# Tuning an antibody against a bacterial four-helix bundle

The target is a bacterial four-helix bundle protein: MVTVLTSEILLKRLTKYAINCQMLTLILPRTEHNIIYGKQLIRSSSSPAANYIEAIEAPTGKEFAHRLKVSRKETRETNYWLEIIKETNLKELKVGSRCDELISEGTELMTSSLSYKVGFLSKEDDI

The starting binder is an antibody Fv: VH: QVQLQHSGGGLEQPGGSLRISCAASGFTLKYGAYSWVRQAPGKGLQWVSTIDTYYGDTHYADSVRGRFTVSRDTSKNMVYLQMNSLRVEDTALYYCVKPEVFEDFWGQGTLVTVSS VL: DIQMTQSPATLSVSPGETVTLSCRASQSVGRNFAWYRHKAGQAPMILVSGIAGRASGAPARFSGSGYGTEFTLTITSLQSEDFAVYYCLQYKSITTTFGQGTKVEVK

Structure prediction before any mutation:
């Protein structure tokens, strides 16, 4: 019922999620496929924080909700690339365990912090 | 149903130490931010501390930095506030809060009294 | 820290009246702002967050507005449970801060 979660604390969490995804790419075997997957992972995992930066200053609830939906969608895509990396690097046990941790954090972000509840958009006429 | 239950309040002397606790039920404490908010007698609400339970990041109000430590035990679904070097002005009702973007959950509070 | 200044400090009104409470931030907090009602002997209750987003369980008579540094809470048709202390909160910065409170009391 009270939000004392600062917008900057959530931005830090999203930023750490992106950094940890980038650090995962550093331990991948340097195959042509892993280079491609790594580029996709870095792109998708950095997008949630970038969109949340814009949400923080959103002048309307509609724009705020839109930015959260984009952040949530990109987090879902990040979990997809993490699943592909996990299933295509099965011999790398360290890769698998790090993928599982990041998939779990991404799932939590999607289902809680980046989730937007319809009740907060009713008759809102933001500035 | 989401609930936050407090324990560990009481009376202490200035310079003493006390630990207060918050038990979560109805959700996992593994993820997200958890905060302590206090209200001194006759005063308004004051944010004290926040912890991100997954990454372990902690944040403190200037008035408690260096004296208080927020921590968690996710296996027990617990958040703690260790209060050292207590001062009379730390006397307050302490709330544990689980904030969300558009809602939060508050415990009922635990009273900490610091007096000679 | 961002200072939050509420006005008025006290408001004496009758049931059924409409009131407006104000809060000013010392620097822009954008939309990262909330209103709370705190009745004696109970935990604070969030009413409005993110400008005009009414919290779950908050009655429709509560409406918020503002952006940046100036915020208002309007309460139409005051009920008995609305005679309480109201706090504003900024949640933009890491160091969250409350206003000093506005007491709404029976005239």
């Amino acid at each position: 019922m009270v939000t004392v979660l600062t917008s900057e604390i959530l931005l830090k969490r999203l930023t750490k999620y992106a950094i940890n995804c980038q650090m995962l790419t550093l331990i991948l075997p340097r195959t042509e496929h892993n280079i491609i997957y790594g580029k996709q992972l870095i792109r998708s995992s950095s997008s949630p924080a970038a969109n949340y930066i814009e949400a923080i200053e959103a002048p309307t609830g509609k724009e705020f909700a839109h930015r959260l939906k984009v952040s949530r969608k990109e987090t879902r895509e990040t979990n997809y690339w993490l699943e592909i990396i996990k299933e295509t690097n099965l011999k790398e046990l360290k890769v698998g365990s790090r993928c599982d941790e990041l998939i779990s954090e991404g799932t939590e972000l999607m289902t809680s912090s980046l989730s937007y509840k319809v009740g907060f958009l009713s008759k809102e006429d933001d500035i | 149903q989401v609930q936050l239950q407090h324990s560990g309040g009481g009376l202490e002397q200035p310079g003493g130490s006390l630990r207060i606790s918050c038990a979560a039920s109805g959700f996992t404490l593994k993820y997200g931010a958890y905060s302590w908010v206090r209200q001194a007698p006759g005063k308004g609400l004051q944010w004290v501390s926040t912890i991100d339970t997954y990454y372990g990041d902690t944040h403190y109000a200037d008035s408690v930095r260096g004296r208080f430590t927020v921590s968690r035990d996710t296996s027990k679904n617990m958040v703690y506030l260790q209060m050292n070097s207590l001062r009379v002005e730390d006397t307050a009702l302490y709330y544990c809060v689980k904030p969300e973007v558009f809602e939060d959950f508050w415990g009922q509070g635990t009273l900490v009294t610091v007096s000679s | 820290d961002i200072q939050m200044t509420q006005s008025p400090a006290t408001l004496s009104v009758s049931p059924g009246e409409t009131v407006t409470l104000s809060c000013r931030a010392s620097q822009s907090v954008g939309r990262n702002f909330a209103w709370y009602r705190h009745k004696a002997g109970q935990a604070p209750m969030i009413l409005v967050s993110g400008i005009a987003g009414r919290a779950s369980g908050a009655p429709a008579r509560f409406s918020g507005s503002g952006y940046g540094t100036e915020f208002t809470l309007t309460i139409t048709s005051l009920q008995s449970e609305d005679f309480a202390v109201y706090y504003c909160l900024q949640y933009k910065s890491i160091t969250t801060t409350f206003g000093q409170g506005t007491k709404v009391e029976v005239k």

The site spans the target's N-terminal tail, the following helix from Ser7 to Lys16, the stretch from Ile56 to Phe64, and an acidic helix face bearing Glu101, Glu105 and Glu108. Antibody residues are marked VH or VL and numbered sequentially along each chain; unmarked residues belong to the target. All structures and outcomes here are computed predictions, and none is a laboratory measurement.

## Trial 1: arginine in place of VL Ala52

VL Ala52, in CDR-L2, rests against Glu124 near the target's C-terminus. With arginine there, predicted binding is about the same, and alanine stays. The longer side chain reaches Ile127 but forms no salt bridge with the acidic residues nearby.

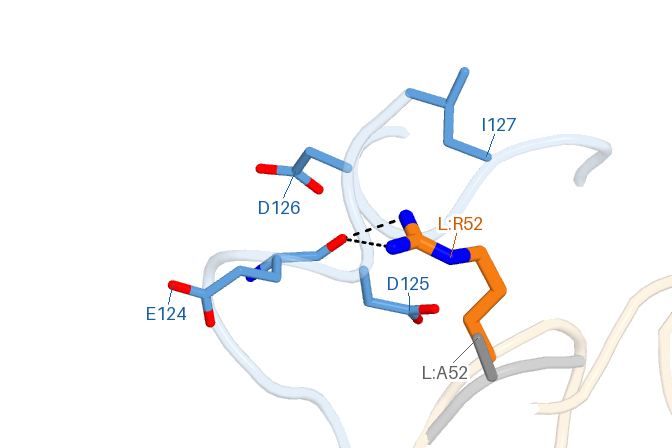
VL Ala52 to arginine beside Glu124 through Ile127, with the old side chain gray, the new one orange and target residues blue. Only one of the repeated predictions is pictured each time, with dashes for its possible hydrogen bonds; the discussion ignores those that don't recur across predictions.

## Trial 2: proline in place of VL Arg54

VL Arg54 only grazes Phe120. The proline variant scores far below the starting design, and no reliable bound pose emerges. With so little contact to lose, the likelier cause is proline's constraint on the CDR-L2 backbone.

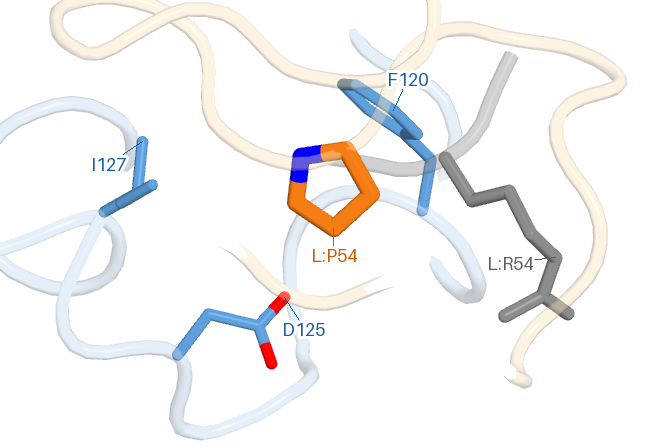
VL Arg54 to proline, with Phe120, Asp125 and Ile127.

## Trial 3: isoleucine in place of VH Leu29

VH Leu29, in CDR-H1, has no consistent contact with the target. The modelled interaction gets stronger with isoleucine, and this becomes the best design so far.

Isoleucine makes no steady contact either, but its neighbors adjust. VH Tyr31 gives up a hydrogen bond to Ser104 and packs against Glu105, while VH Tyr54 gains hydrogen bonds to Arg98 and Glu101. The altered branching may reseat the loops against the acidic helix.

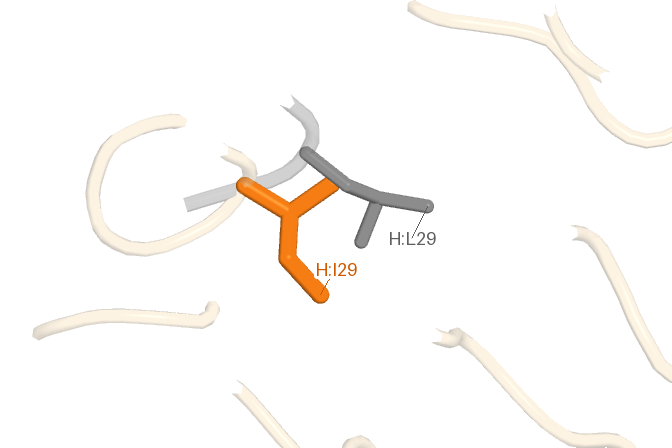
VH Leu29 to isoleucine, with no target residue near enough to draw.

## Trial 4: tryptophan in place of VH Tyr31

VH Tyr31 now lies across Ser104, Glu105 and Glu108 and hydrogen-bonds to the backbone of Glu101. Tryptophan makes a far poorer predicted binder, with no dependable pose. Its larger ring system may not fit, and it lacks tyrosine's hydroxyl.

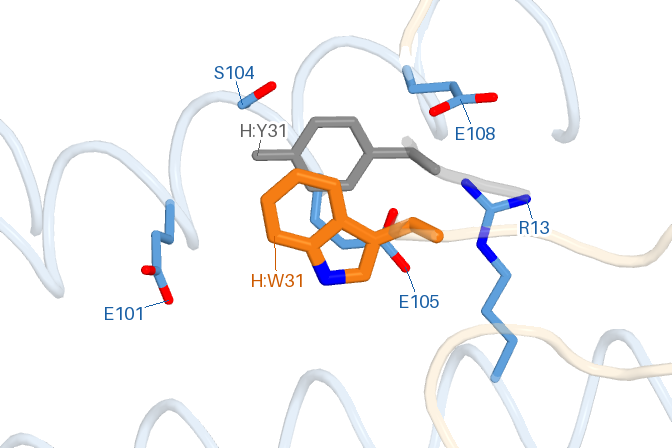
VH Tyr31 to tryptophan, with Glu101, Ser104, Glu105 and Glu108.

## Trial 5: leucine in place of VH Tyr31

Leucine replaces the same tyrosine on the acidic helix. Predicted binding is much weaker. Leucine touches only Glu108, and VH Tyr54 loses its bonds to Arg98 and Glu101. A purely hydrophobic side chain seems ill suited to this polar surface.

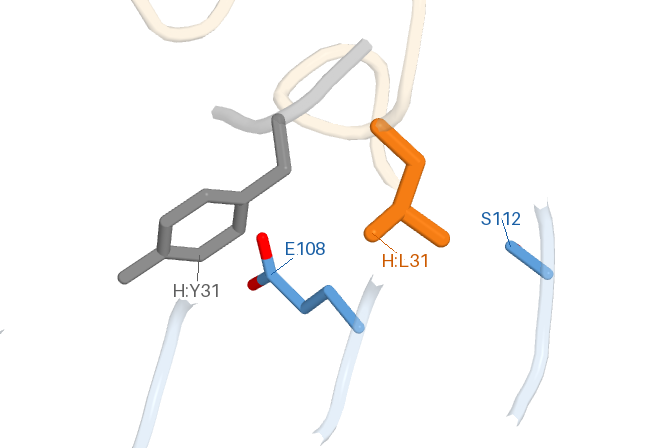
VH Tyr31 to leucine, with Glu108 and Ser112.

## Trial 6: phenylalanine in place of VH Val101, tyrosine in place of VL Asn32

VH Val101 brushes Ser112, Ser113 and Lys117, while VL Asn32 hydrogen-bonds to Ser7 and the backbone of Ile56. The pair scores below the best design so far.

The phenylalanine packs against Phe64 and Ser113. The tyrosine leans on Ser7 and Ile56 and bonds to the target's Tyr52, but asparagine's hydrogen bonds are gone and the pose shifts. Either ring could be responsible.

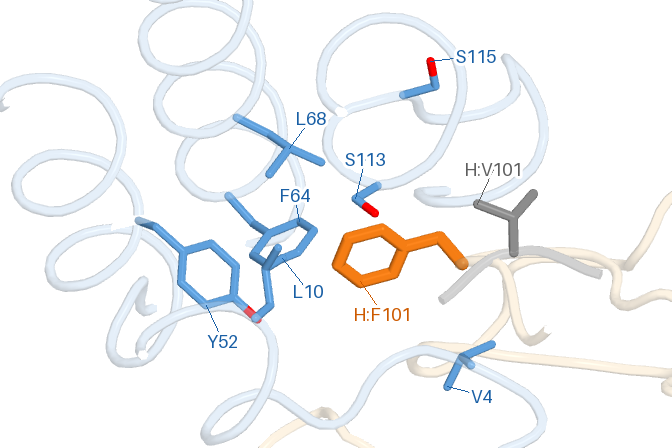
VH Val101 to phenylalanine, with Phe64, Ser113 and Ser115.

## Trial 7: valine in place of VL Asn32

This time VL Asn32, the link between Ser7 and Ile56, changes alone. The variant is expected to be a much weaker binder. Valine hardly reaches either residue and has no side-chain group for hydrogen bonding, which suggests that the amide's bridge matters.

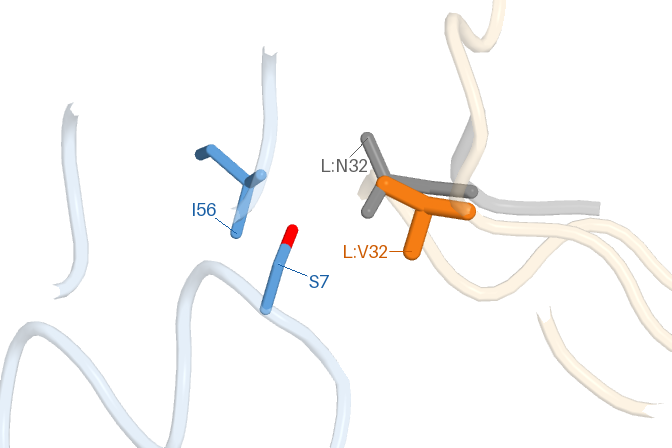
VL Asn32 to valine, with Ser7 and Ile56.

## Trial 8: arginine in place of VH Gly32, lysine in place of VH Pro99

VH Gly32 sits at the edge of Arg13. VH Pro99 packs against Val4 and shares a backbone hydrogen bond with Leu5. Together, the replacements leave the modelled interaction far weaker.

Arginine forms a salt bridge with Glu108, and lysine still touches Val4. However, the Leu5 bond disappears and VH Tyr31 slips off Ser104 and Glu105. Crowding or a reshaped CDR-H3 may outweigh the new charge pair.

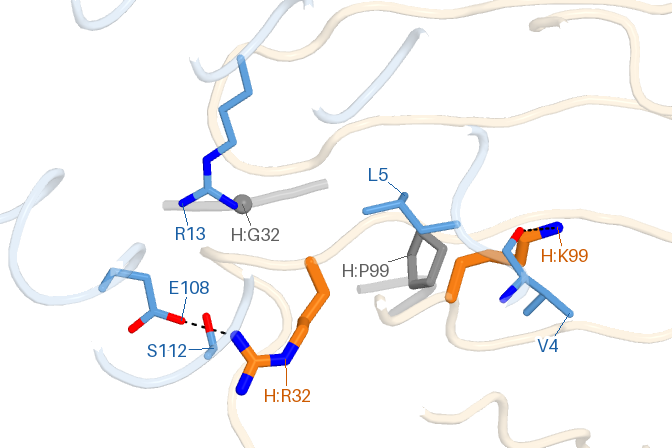
VH Gly32 to arginine and VH Pro99 to lysine, with Val4, Leu5, Arg13 and Glu108.

## Trial 9: tryptophan in place of VH Glu100, leucine in place of VL Ser56

VH Glu100 packs against Leu5 and forms a salt bridge with Arg13, but also sits near the like-charged Glu108. VL Ser56 has no steady partner. Predicted binding hardly changes, and neither replacement is kept.

Tryptophan just skims Tyr116, and leucine finds no lasting contact. Losing an attraction and a repulsion together may roughly cancel out.

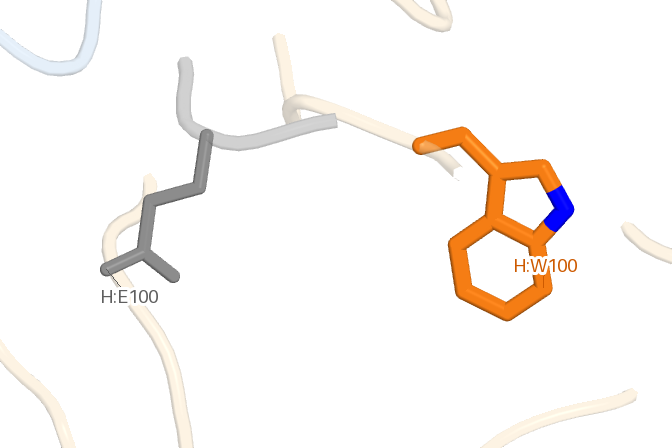
VH Glu100 to tryptophan, with no target residue close enough to show.

## Trial 10: isoleucine in place of VL Arg31

VL Arg31, in CDR-L1, lies against Ala58 and Phe64. With isoleucine, the design scores far below the best so far.

Isoleucine still packs, against Pro59, Thr60 and Phe64, so local contacts do not explain the drop. Across the interface, VH Tyr54 loses its bonds to Arg98 and Glu101, and VH Lys98 its salt bridge with Glu108. Arginine may help set the angle of the whole Fv.

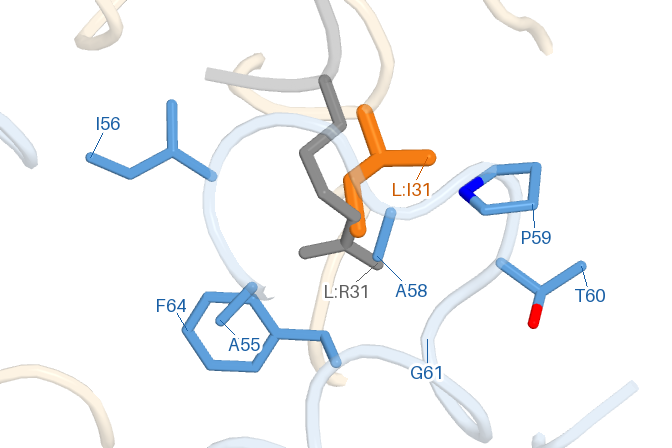
VL Arg31 to isoleucine, with Ala58, Pro59, Thr60 and Phe64.

## Trial 11: methionine in place of VH Tyr31, tyrosine in place of VL Ser56

One replacement removes the tyrosine covering Ser104, Glu105 and Glu108; the other changes a serine without a steady contact. The result is a much poorer predicted binder.

Methionine only brushes Arg13 and Ser112, and VL Tyr56 gains no partner. VH Tyr54 again loses its hydrogen bonds. The resemblance to trial 5 points to methionine, though the pair cannot be separated.

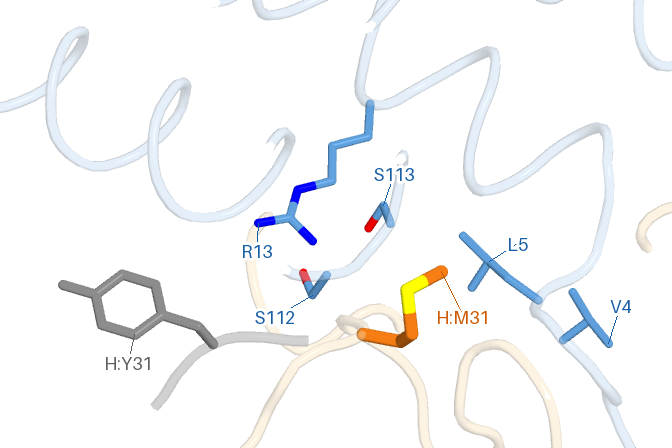
VH Tyr31 to methionine, with Arg13 and Ser112.

## Trial 12: lysine in place of VH Tyr31, glutamate in place of VL Ile51

VH Tyr31 rests on the acidic helix, and VL Ile51 on Pro59. Predicted binding is far weaker with the two charged residues, and the pose is unresolved. Positive charge facing the glutamates is not enough here, although putting glutamate against Pro59 could also be the problem.

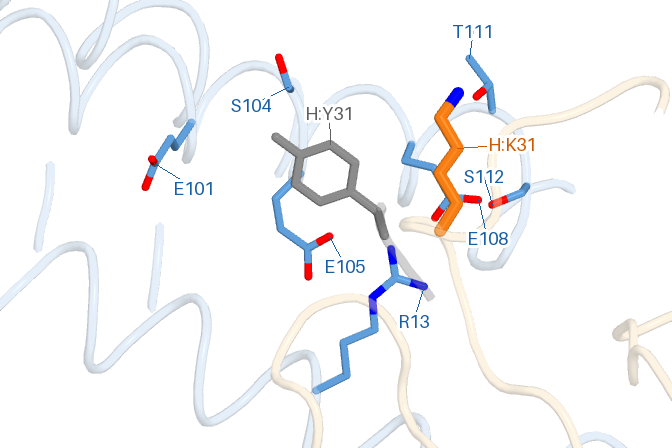
VH Tyr31 to lysine, with Glu101, Glu105 and Glu108.

## Trial 13: asparagine in place of VH Tyr31, valine in place of VL Ile51

The same contacts, with the acidic helix and Pro59, now fall to smaller side chains. This variant scores about level with the best design so far, which stays.

Asparagine hydrogen-bonds to Ser104 and Glu105 and packs against Glu108, while valine loses touch with Pro59. VH position 31 appears to suit an uncharged side chain with a well-placed polar tip, aromatic or not.

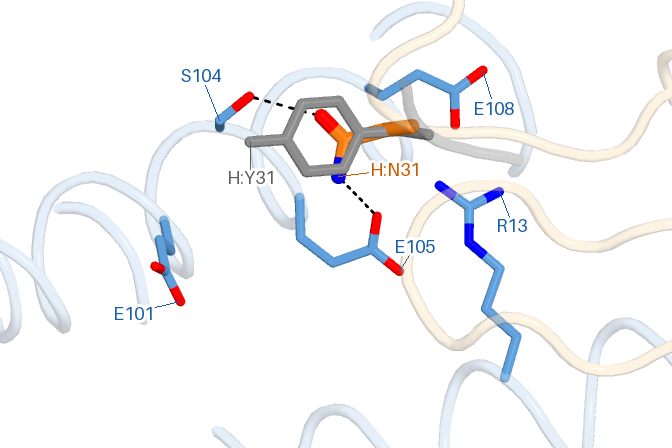
VH Tyr31 to asparagine, with Ser104, Glu105 and Glu108.

## Trial 14: glutamate in place of VH Gly32, glycine in place of VH Glu103

VH Gly32 lightly touches Arg13, as VH Glu103 does Met1 and Thr3. The modelled interaction gets weaker with this pair.

The new glutamate lands near Glu108, the glycine grazes Phe120, and VH Tyr31 loses packing against Ser104 and Glu105. That packing also goes in trial 8, so VH position 32 may lack room for either charge. Both trials include a second replacement, however.

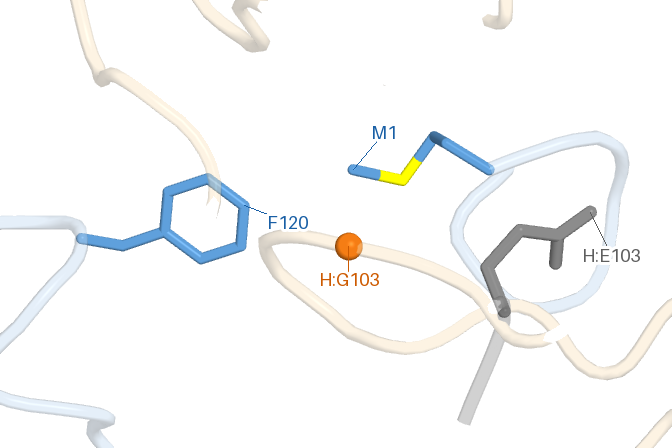
VH Glu103 to glycine, with Met1 and Phe120.

## Trial 15: leucine in place of VL Arg54

VL Arg54 skirts Gly119 and Phe120. Leucine leaves predicted binding essentially unchanged and is not carried forward. It sits just as loosely, beside Phe120 and Lys123. Arginine's charge thus seems dispensable, supporting a backbone explanation for proline in trial 2.

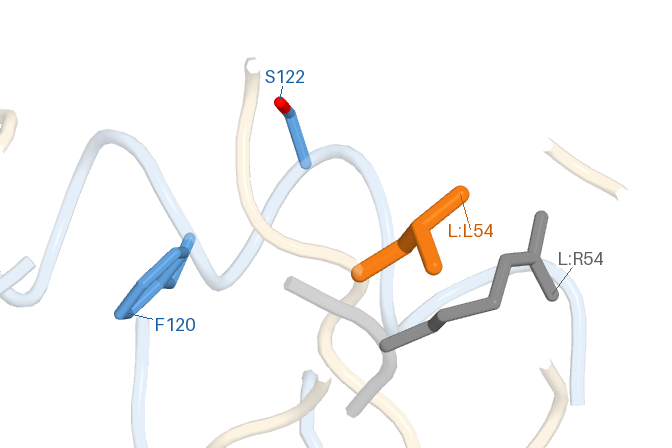
VL Arg54 to leucine, with Phe120 and Ser122.

## Trial 16: arginine in place of VH Glu103, proline in place of VL Thr95

VH Glu103 sits loosely by Met1 and Thr3, and VL Thr95, in CDR-L3, has no steady contact. The variant is expected to be a much stronger binder, and both replacements are kept.

Arginine only grazes Met1, and proline makes no lasting contact. Elsewhere, VH Ala33 now packs against Leu5, VH Val37 against Val4, and VH Tyr31 against Glu101, while VH Pro99 lets go of Val4. The target's tail seems to settle deeper between the two domains. Proline may stiffen CDR-L3, or the charge reversal may rearrange CDR-H3, but neither can be credited alone.

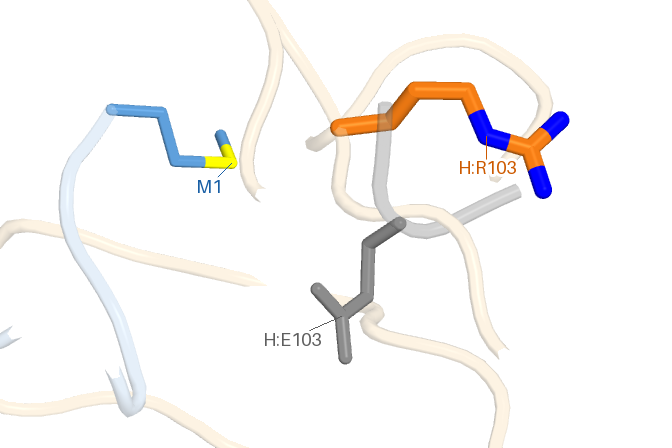
VH Glu103 to arginine, with Met1.

## The resulting design

The best design overall carries VH Ile29, VH Arg103 and VL Pro95. It scores far above the start, with a confidently predicted interface.

Its sequence is: VH: QVQLQHSGGGLEQPGGSLRISCAASGFTIKYGAYSWVRQAPGKGLQWVSTIDTYYGDTHYADSVRGRFTVSRDTSKNMVYLQMNSLRVEDTALYYCVKPEVFRDFWGQGTLVTVSS VL: DIQMTQSPATLSVSPGETVTLSCRASQSVGRNFAWYRHKAGQAPMILVSGIAGRASGAPARFSGSGYGTEFTLTITSLQSEDFAVYYCLQYKSIPTTFGQGTKVEVK

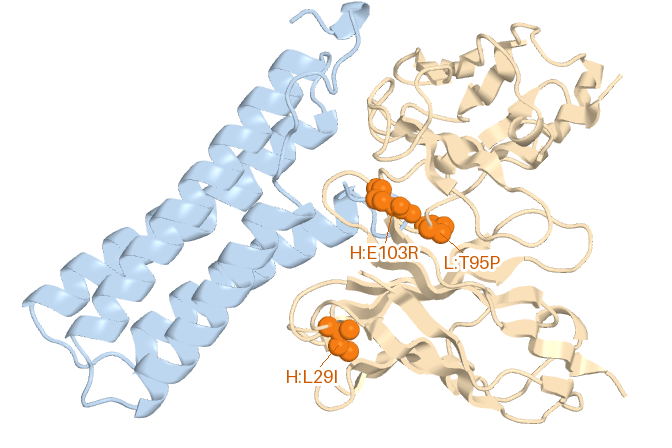
The whole complex, with the target pale blue, the binder pale orange and the changed side chains as orange spheres.

## What this target wants from a binder

The predictions favor a largely hydrophobic cradle for the target's tail. VH Val37, VH Val97, VL Leu89 and VL Phe98 surround Val4, while VL Tyr91 and VL Lys92 make backbone hydrogen bonds with Ser7 and Glu8.

Along the acidic helix, they favor uncharged polar side chains: tyrosine, or possibly asparagine, at VH 31, backed by VH Tyr54 and VH Tyr55. VL 32 suits an amide bridging Ser7 and Ile56, and VL 31 suits arginine, which ends up paired with Asp125. Salt bridges from VH Asp57 to Lys16 and VL Lys92 to Glu57 add to the interface.

The models argue against hydrophobic replacements at VH 31, VL 31 and VL 32, against proline at VL 54 and, more tentatively, against charged side chains at VH 32. They also reward attention to loop residues just off the interface, since all three retained replacements make little or no direct contact with the target.